The site on this PadR family transcriptional regulator, from Arsenicicoccus dermatophilus, mixes aromatic rings and exposed backbone with charged side chains, many of them arginines. A helical minibinder has to cover the nonpolar patches while finding partners for the polar groups it shields from water. All structures and binding changes here come from computation, not experiment.

Target: MKDVDARWPQAWVRAVLEPALLTVLATGPAHGYALAEALADAGFGRLRGGSLYPVLARLEEAGHVTTTWQEGAGGPGRRTYAITAKGHARRAQELAEITALVHVLHDWESATGDPDPDAKEEP

Starting binder: SEGGYSEEDVRAAISFLAQLVEVIRETESPGIREEARLEFRDVLESIEEDEDYAEYRDILDEAIRRLEAEIQ

Predicted structure:
């Protein structure tokens, strides 16, 4: 990934790219350039077509987004992506799981029943 | 490299390019065909410039060569 301006490591950006794209599309339909721009503005860095479009294709194949091809007035047409009801549900599920992951890591002892025998007790 | 692509990512990239080839060959709209060709070129250039694809370069080059031949 050629995302030199990302706020986070490339591995993190890549791991959450699906829910990130669904999140942008939850605000309205967009073409690929607008999606890349929105993600860059949010700190995900400038995603190139080779990083972006394969993920969008997987989301479409799974039914989480749809695409519409529109003719251009005397020029190239346009491909617009829109989130589906299934995509909204997928987004909510993925964000909930990411949140749960963070909670486990942050509160390890509470989440797992204090498996670290060397951890100090709360005073 | 820092978090290179997996085989699944490479297959998804090839699948996306193949979808564009299908649109280019089958659409009756000149404007949609033109946009699909522009997207194909954009993704192709992105993949060629992205060193994270380097491990899969031979597979990608062969697949892209075949796909380009379908729309020449």
């Amino acid at each position: 990934m050629k995302d030199v301006d990302a706020r986070w490591p490339q591995a993190w950006v890549r791991a959450v790219l699906e829910p990130a794209l669904l999140t942008v599309l939850a605000t309205g339909p967009a073409h690929g350039y607008a999606l890349a721009e929105a993600l860059a503005d949010a700190g995900f860095g400038r995603l190139r077509g080779g990083s972006l479009y394969p993920v969008l294709a997987r989301l479409e194949e799974a039914g989480h987004v749809t695409t519409t091809w529109q003719e251009g007035a005397g020029g190239p047409g346009r491909r617009t992506y829109a989130i589906t009801a299934k995509g909204h549900a997928r987004r909510a599920q993925e964000l909930a799981e990411i949140t749960a992951l963070v909670h486990v890591l942050h509160d390890w002892e509470s989440a797992t029943g204090d498996p670290d025998p060397d951890a100090k007790e709360e005073p | 490299s820092e978090g290179g692509y997996s085989e699944e990512d490479v297959r998804a990239a090839i699948s996306f390019l193949a979808q564009l080839v299908e649109v280019i060959r089958e659409t009756e709209s000149p404007g949609i065909r033109e946009e699909a060709r522009l997207e194909f070129r954009d993704v192709l250039e992105s993949i060629e410039e992205d060193e994270d694809y380097a491990e899969y370069r031979d597979i990608l080059d062969e697949a892209i060569r075949r796909l380009e031949a379908e729309i020449q």

Every replacement is in the binder. Each variant is compared with the reference, the best design so far, beginning with the starting binder.

## Position 47

Ile47, in helix 2, grazes target Gly50. What does Ile47 to Asn do?

Prediction: Binding is reduced. Asn47 has no steady target contact, and a polar residue with low helix propensity may support this helix less well.

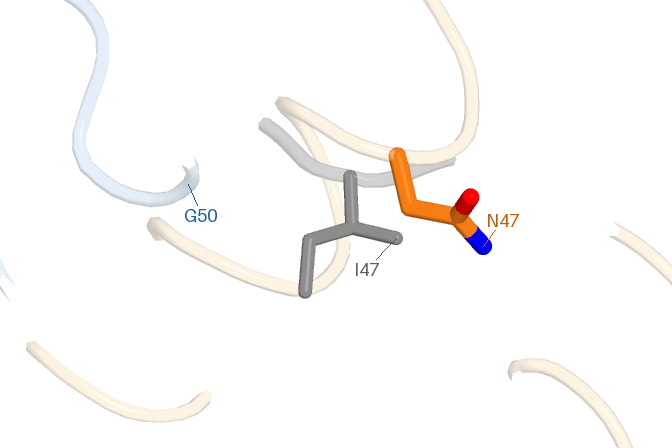
Ile47 to Asn near target Gly50, with the old side chain gray, the new one orange and the target blue. Each close-up shows one of several predicted models, with close polar atoms joined by dashes; only those that persist from model to model count as bonds in the text.

## Positions 3, 35 and 42

Gly3's backbone hydrogen-bonds to target Arg14, Glu35 packs against target Trp69 and Gly77, and Asp42 brushes target Gly49 and Tyr53. What follows from Gly3 to Asn, Glu35 to Asp and Asp42 to Gly?

Prediction: The combination is computed to be strongly unfavorable. Asn3 and Gly42 lose touch with the target, and the shorter Asp35 meets Pro76 and Gly77 but not Trp69. Glycine may also loosen the helix, though no replacement can be singled out.

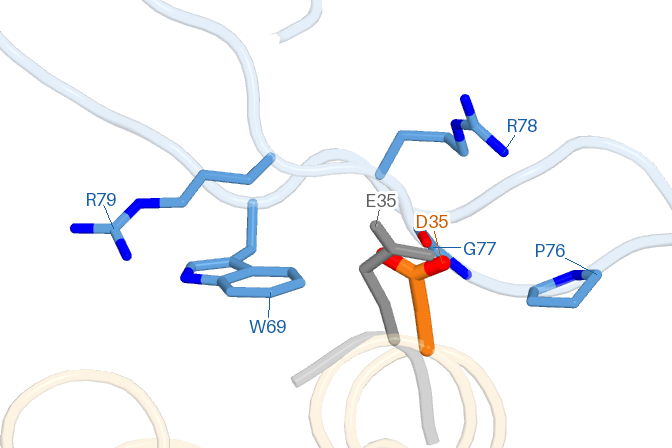
Glu35 to Asp, with target Trp69 and Pro76 through Arg79.

## Positions 36, 47 and 49

Ala36 sits against target Trp69, Ile47 grazes target Gly50, and Glu49 forms a salt bridge with target Arg48. How do Ala36 to Phe, Ile47 to Leu and Glu49 to Trp fare?

Prediction: Affinity is expected to fall sharply, and no reliable binding arrangement emerges. Crowding at Trp69 and removal of the charge pair are both plausible causes.

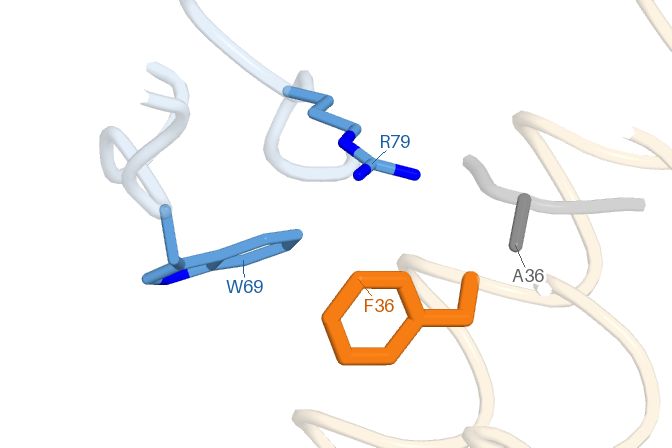
Ala36 to Phe, with target Trp69 and Arg79.

## Position 46

Ser46 lies against target Arg48 and Gly49 and hydrogen-bonds to the backbone of Gly49 and Gly50. What about Ser46 to Trp?

Prediction: Binding is greatly reduced, and the binder cannot be placed with confidence. A bulky indole probably cannot fit where a small hydroxyl meets the target's backbone.

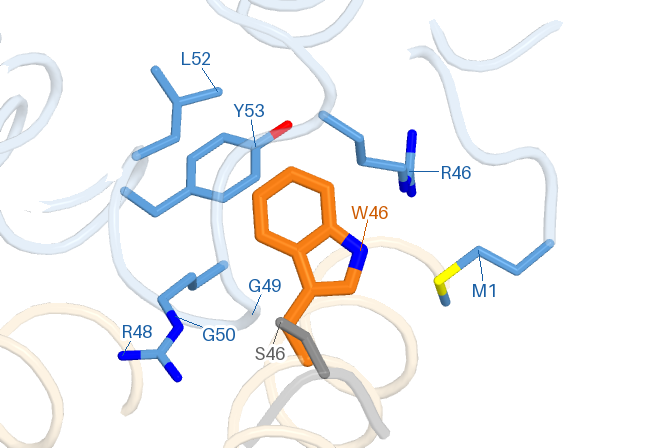
Ser46 to Trp, with nearby target residues including Arg48, Gly49 and Gly50.

## Positions 34, 43 and 68

Glu34 rests on target Pro76, Val43 on target Gly49 and Tyr53, while Glu68 has no steady target contact. What do Glu34 to Arg, Val43 to Ala and Glu68 to Ala do together?

Prediction: They are predicted to weaken binding. Arg34 leaves Pro76, Ala43 keeps only Tyr53, and binder Gly31 loses its backbone bond to target Gly77. Thinner packing may be responsible.

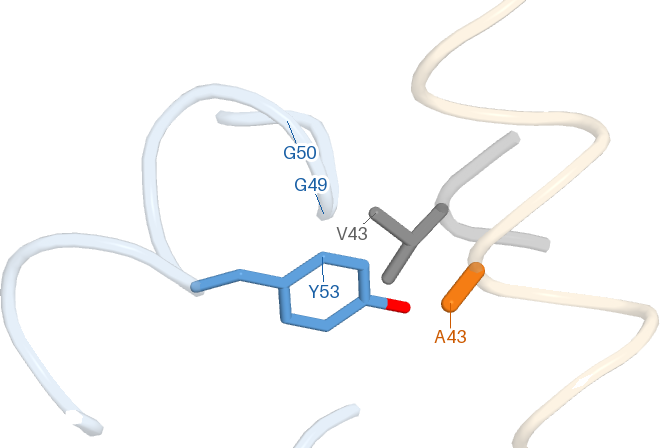
Val43 to Ala, with target Gly49, Gly50 and Tyr53.

## Positions 49, 51 and 52

Glu49 and Asp52 form salt bridges with target Arg48 and Arg14, respectively; Glu51 has no steady partner on the target. How does binding respond to Glu49 to Lys, Glu51 to Thr and Asp52 to Ser?

Prediction: A large loss of affinity is expected. Lys49 puts positive charge beside Arg48, and Ser52 offers Arg14 only a hydrogen bond. Together these suggest that this arginine-bearing edge prefers acids.

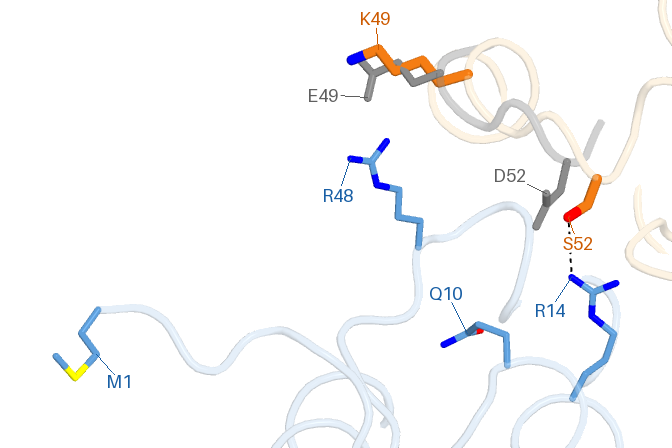
Glu49 to Lys and Asp52 to Ser, with target residues including Arg14 and Arg48.

## Position 16

Phe16, in helix 1, packs against target Tyr53 and Ala57. What is the effect of Phe16 to Asp?

Prediction: The replacement is computed to be highly unfavorable, leaving no dependable model of the complex. It likely trades ring packing for a charge that is costly to bury.

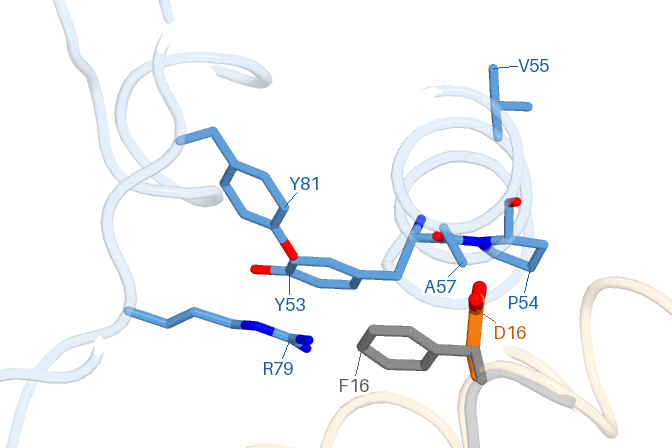
Phe16 to Asp, overlaid on the reference's pose, with target residues including Tyr53 and Ala57.

## Position 34

Glu34 rests on target Pro76. What does Glu34 to Arg do alone?

Prediction: Binding is reduced. Arg34 makes no steady target contact, and neighboring Glu35 slips off target Trp69. This replacement could therefore account for the loss in the earlier variant containing it.

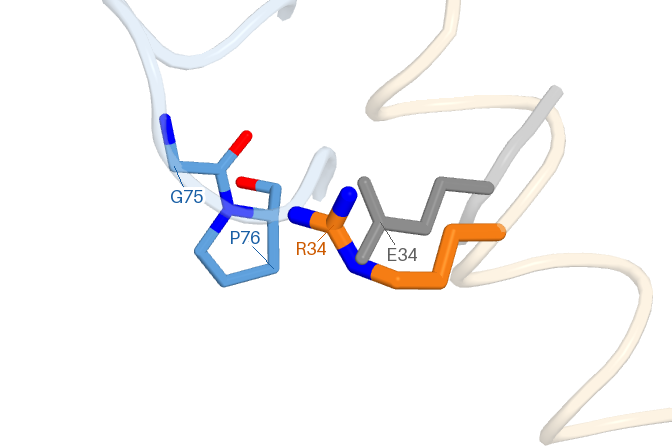
Glu34 to Arg, with target Gly75 and Pro76.

## Position 23

Val23, in helix 1, touches target Trp69. How does Val23 to Thr fare?

Prediction: Binding is improved, and this variant becomes the reference. Thr23 still touches Trp69, so the contacts do not explain the gain. A similar shape bearing a hydroxyl may suit a partly exposed position.

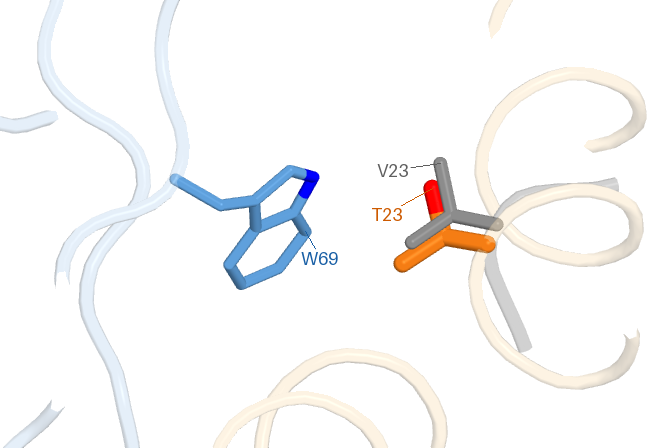
Val23 to Thr, with target Trp69.

## Positions 3, 12 and 19

Gly3 bonds through its backbone to target Arg14, Ala12 contacts target Pro54 and Arg58, and Gln19 hydrogen-bonds to target Arg79. What comes of Gly3 to Leu, Ala12 to Tyr and Gln19 to Arg?

Prediction: The set is expected to enhance affinity and joins Thr23 in the reference. Leu3 keeps the backbone bond and adds packing on target Ala11. Tyr12 spreads across target Pro54, Ala57, Arg58 and Glu61, hydrogen-bonding to the last, while Arg19 forms a salt bridge with target Glu60. Binder Tyr5 also gains a hydrogen bond to Arg14. Any of these may contribute.

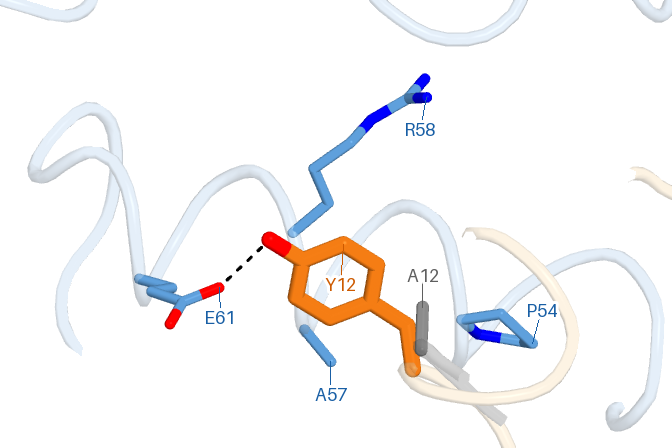
Ala12 to Tyr, with target Pro54, Ala57, Arg58 and Glu61.

## Positions 15, 47 and 50

Ser15 has no steady target contact, Ile47 grazes target Gly50, and Asp50 lightly touches target Arg14 and Ser51. What about Ser15 to Leu, Ile47 to Val and Asp50 to Glu?

Prediction: These are predicted to weaken binding. Leu15 reaches target Glu61, but Glu50 leaves Arg14, which also loses its hydrogen bond with binder Tyr5. That disturbance may outweigh the added packing.

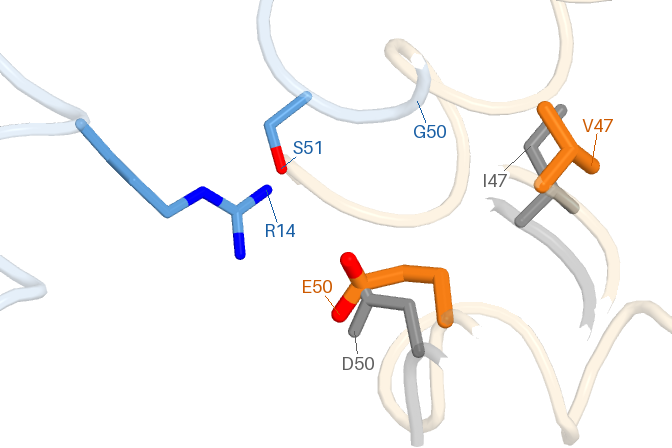
Asp50 to Glu and Ile47 to Val, with target Arg14, Gly50 and Ser51.

## Position 16 again

Phe16 now contacts target Tyr53, Ala57 and Arg79. What does Phe16 to Tyr do?

Prediction: The change is computed to be unfavorable. The ring keeps its partners, but the hydroxyl gains no hydrogen bond to the target, and binder Tyr5 loses its bond to target Arg14. As with aspartate, added polarity seems poorly accommodated.

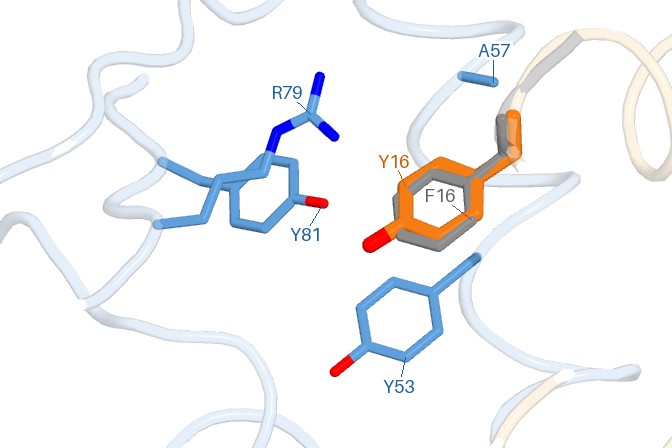
Phe16 to Tyr, with target Tyr53, Ala57, Arg79 and Tyr81.

## Positions 2, 13 and 53

Glu2 has no steady target contact, Ala13 sits against target Pro54, and binder Tyr53 hydrogen-bonds to the backbone of target Gly50. What follows from Glu2 to Ala, Ala13 to Thr and Tyr53 to Asn?

Prediction: Binding is reduced. Thr13 only skims Pro54, Asn53 loses contact, and binder Tyr5 releases target Arg14 and Ser51. New contacts elsewhere apparently fail to compensate.

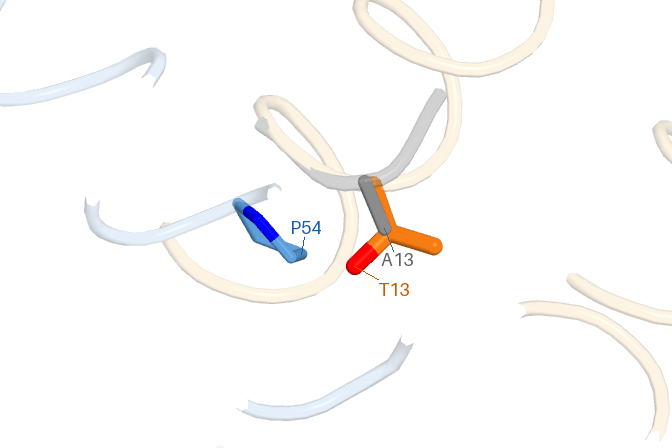
Ala13 to Thr, with target Pro54.

## Position 50

Asp50, in a loop, lightly touches target Arg14 and Ser51. What does Asp50 to Glu do alone?

Prediction: Lower affinity is expected. Glu50 hydrogen-bonds to Ser51, but Arg14 loses its bond with binder Tyr5 and its packing with binder Asp52. The longer acid may unsettle this polar cluster.

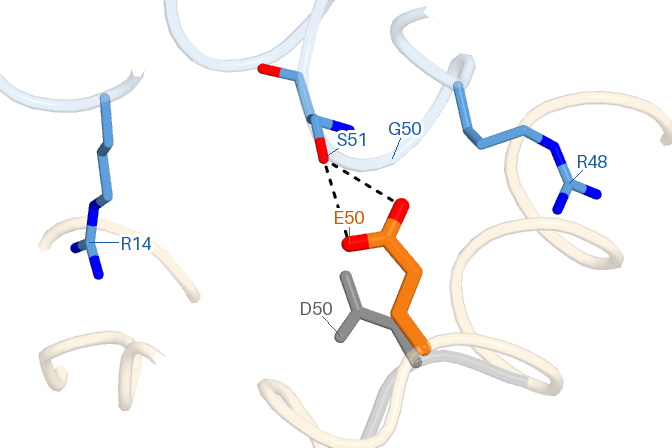
Asp50 to Glu, with target Arg14, Arg48, Gly50 and Ser51.

## Position 13

Ala13 sits against target Pro54. How does Ala13 to Val fare?

Prediction: It is predicted to weaken binding substantially. Val13 still meets Pro54, while the bond from binder Tyr5 to target Arg14 disappears. A branched side chain may be too wide here, which also fits the threonine variant.

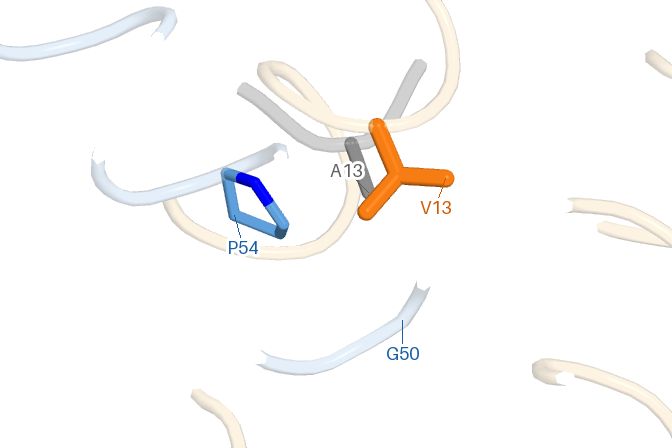
Ala13 to Val, with target Gly50 and Pro54.

## Position 39

Glu39, initially salt-bridged to target Arg79, only brushes target Tyr53, Trp69 and Arg79 in the current reference. What does Glu39 to Met do?

Prediction: Binding is improved, and the replacement is kept. Met39 packs against those same residues. Its flexible, nonpolar chain probably suits the rings and arginine's hydrocarbon stem better than a carboxylate does.

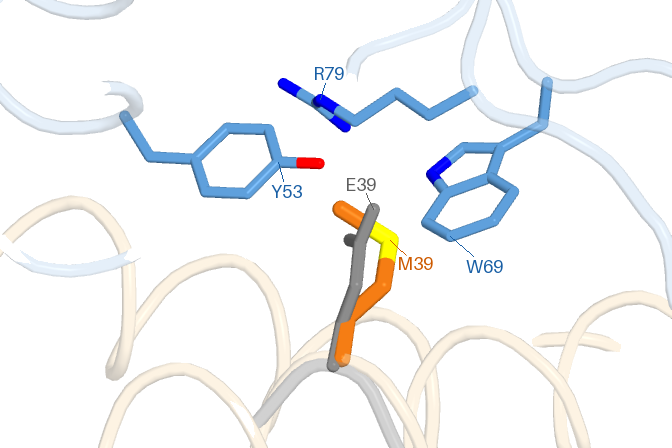
Glu39 to Met, with target Tyr53, Trp69 and Arg79.

## What the target wants

The best design carries Leu3, Tyr12, Arg19, Thr23 and Met39. It is predicted to bind far better than the starting binder, with a confidently modelled interface.

Final binder: SELGYSEEDVRYAISFLARLVETIRETESPGIREEARLMFRDVLESIEEDEDYAEYRDILDEAIRRLEAEIQ

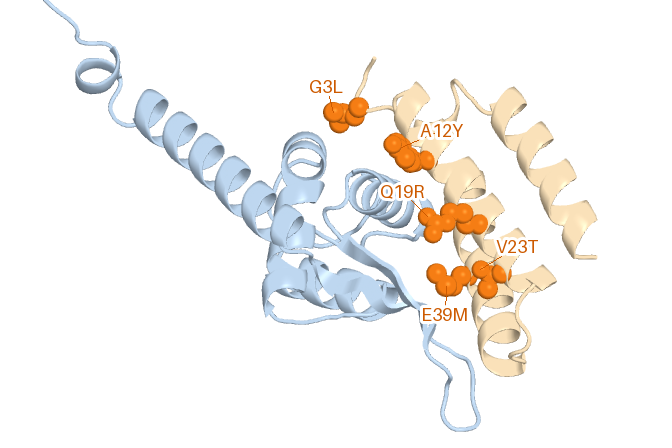
The final complex, with the target pale blue, the binder pale orange and the replaced side chains as orange spheres.

The predictions favor nonpolar cover for target Tyr53 and Trp69, supplied by binder Phe16, Leu20, Ile32, Ala36, Met39 and Val43, with threonine preferred to valine at 23. They favor small residues at binder positions 13 and 46, against target Pro54 and the backbone at Gly49 and Gly50. Binder Leu3, Tyr12 and Arg19 extend the interface, though they are supported only as a set.

Around this core, the modelled interface pairs binder Asp9, Glu49 and Asp52 with target Arg58, Arg48 and Arg14, and keeps hydrogen bonds from binder Tyr5 and Tyr53. The predictions argue against bulk at binder positions 13 and 46, added polarity at 16, arginine at 34, asparagine at 47, a longer acid at 50 and, less certainly, positive charge facing target Arg48.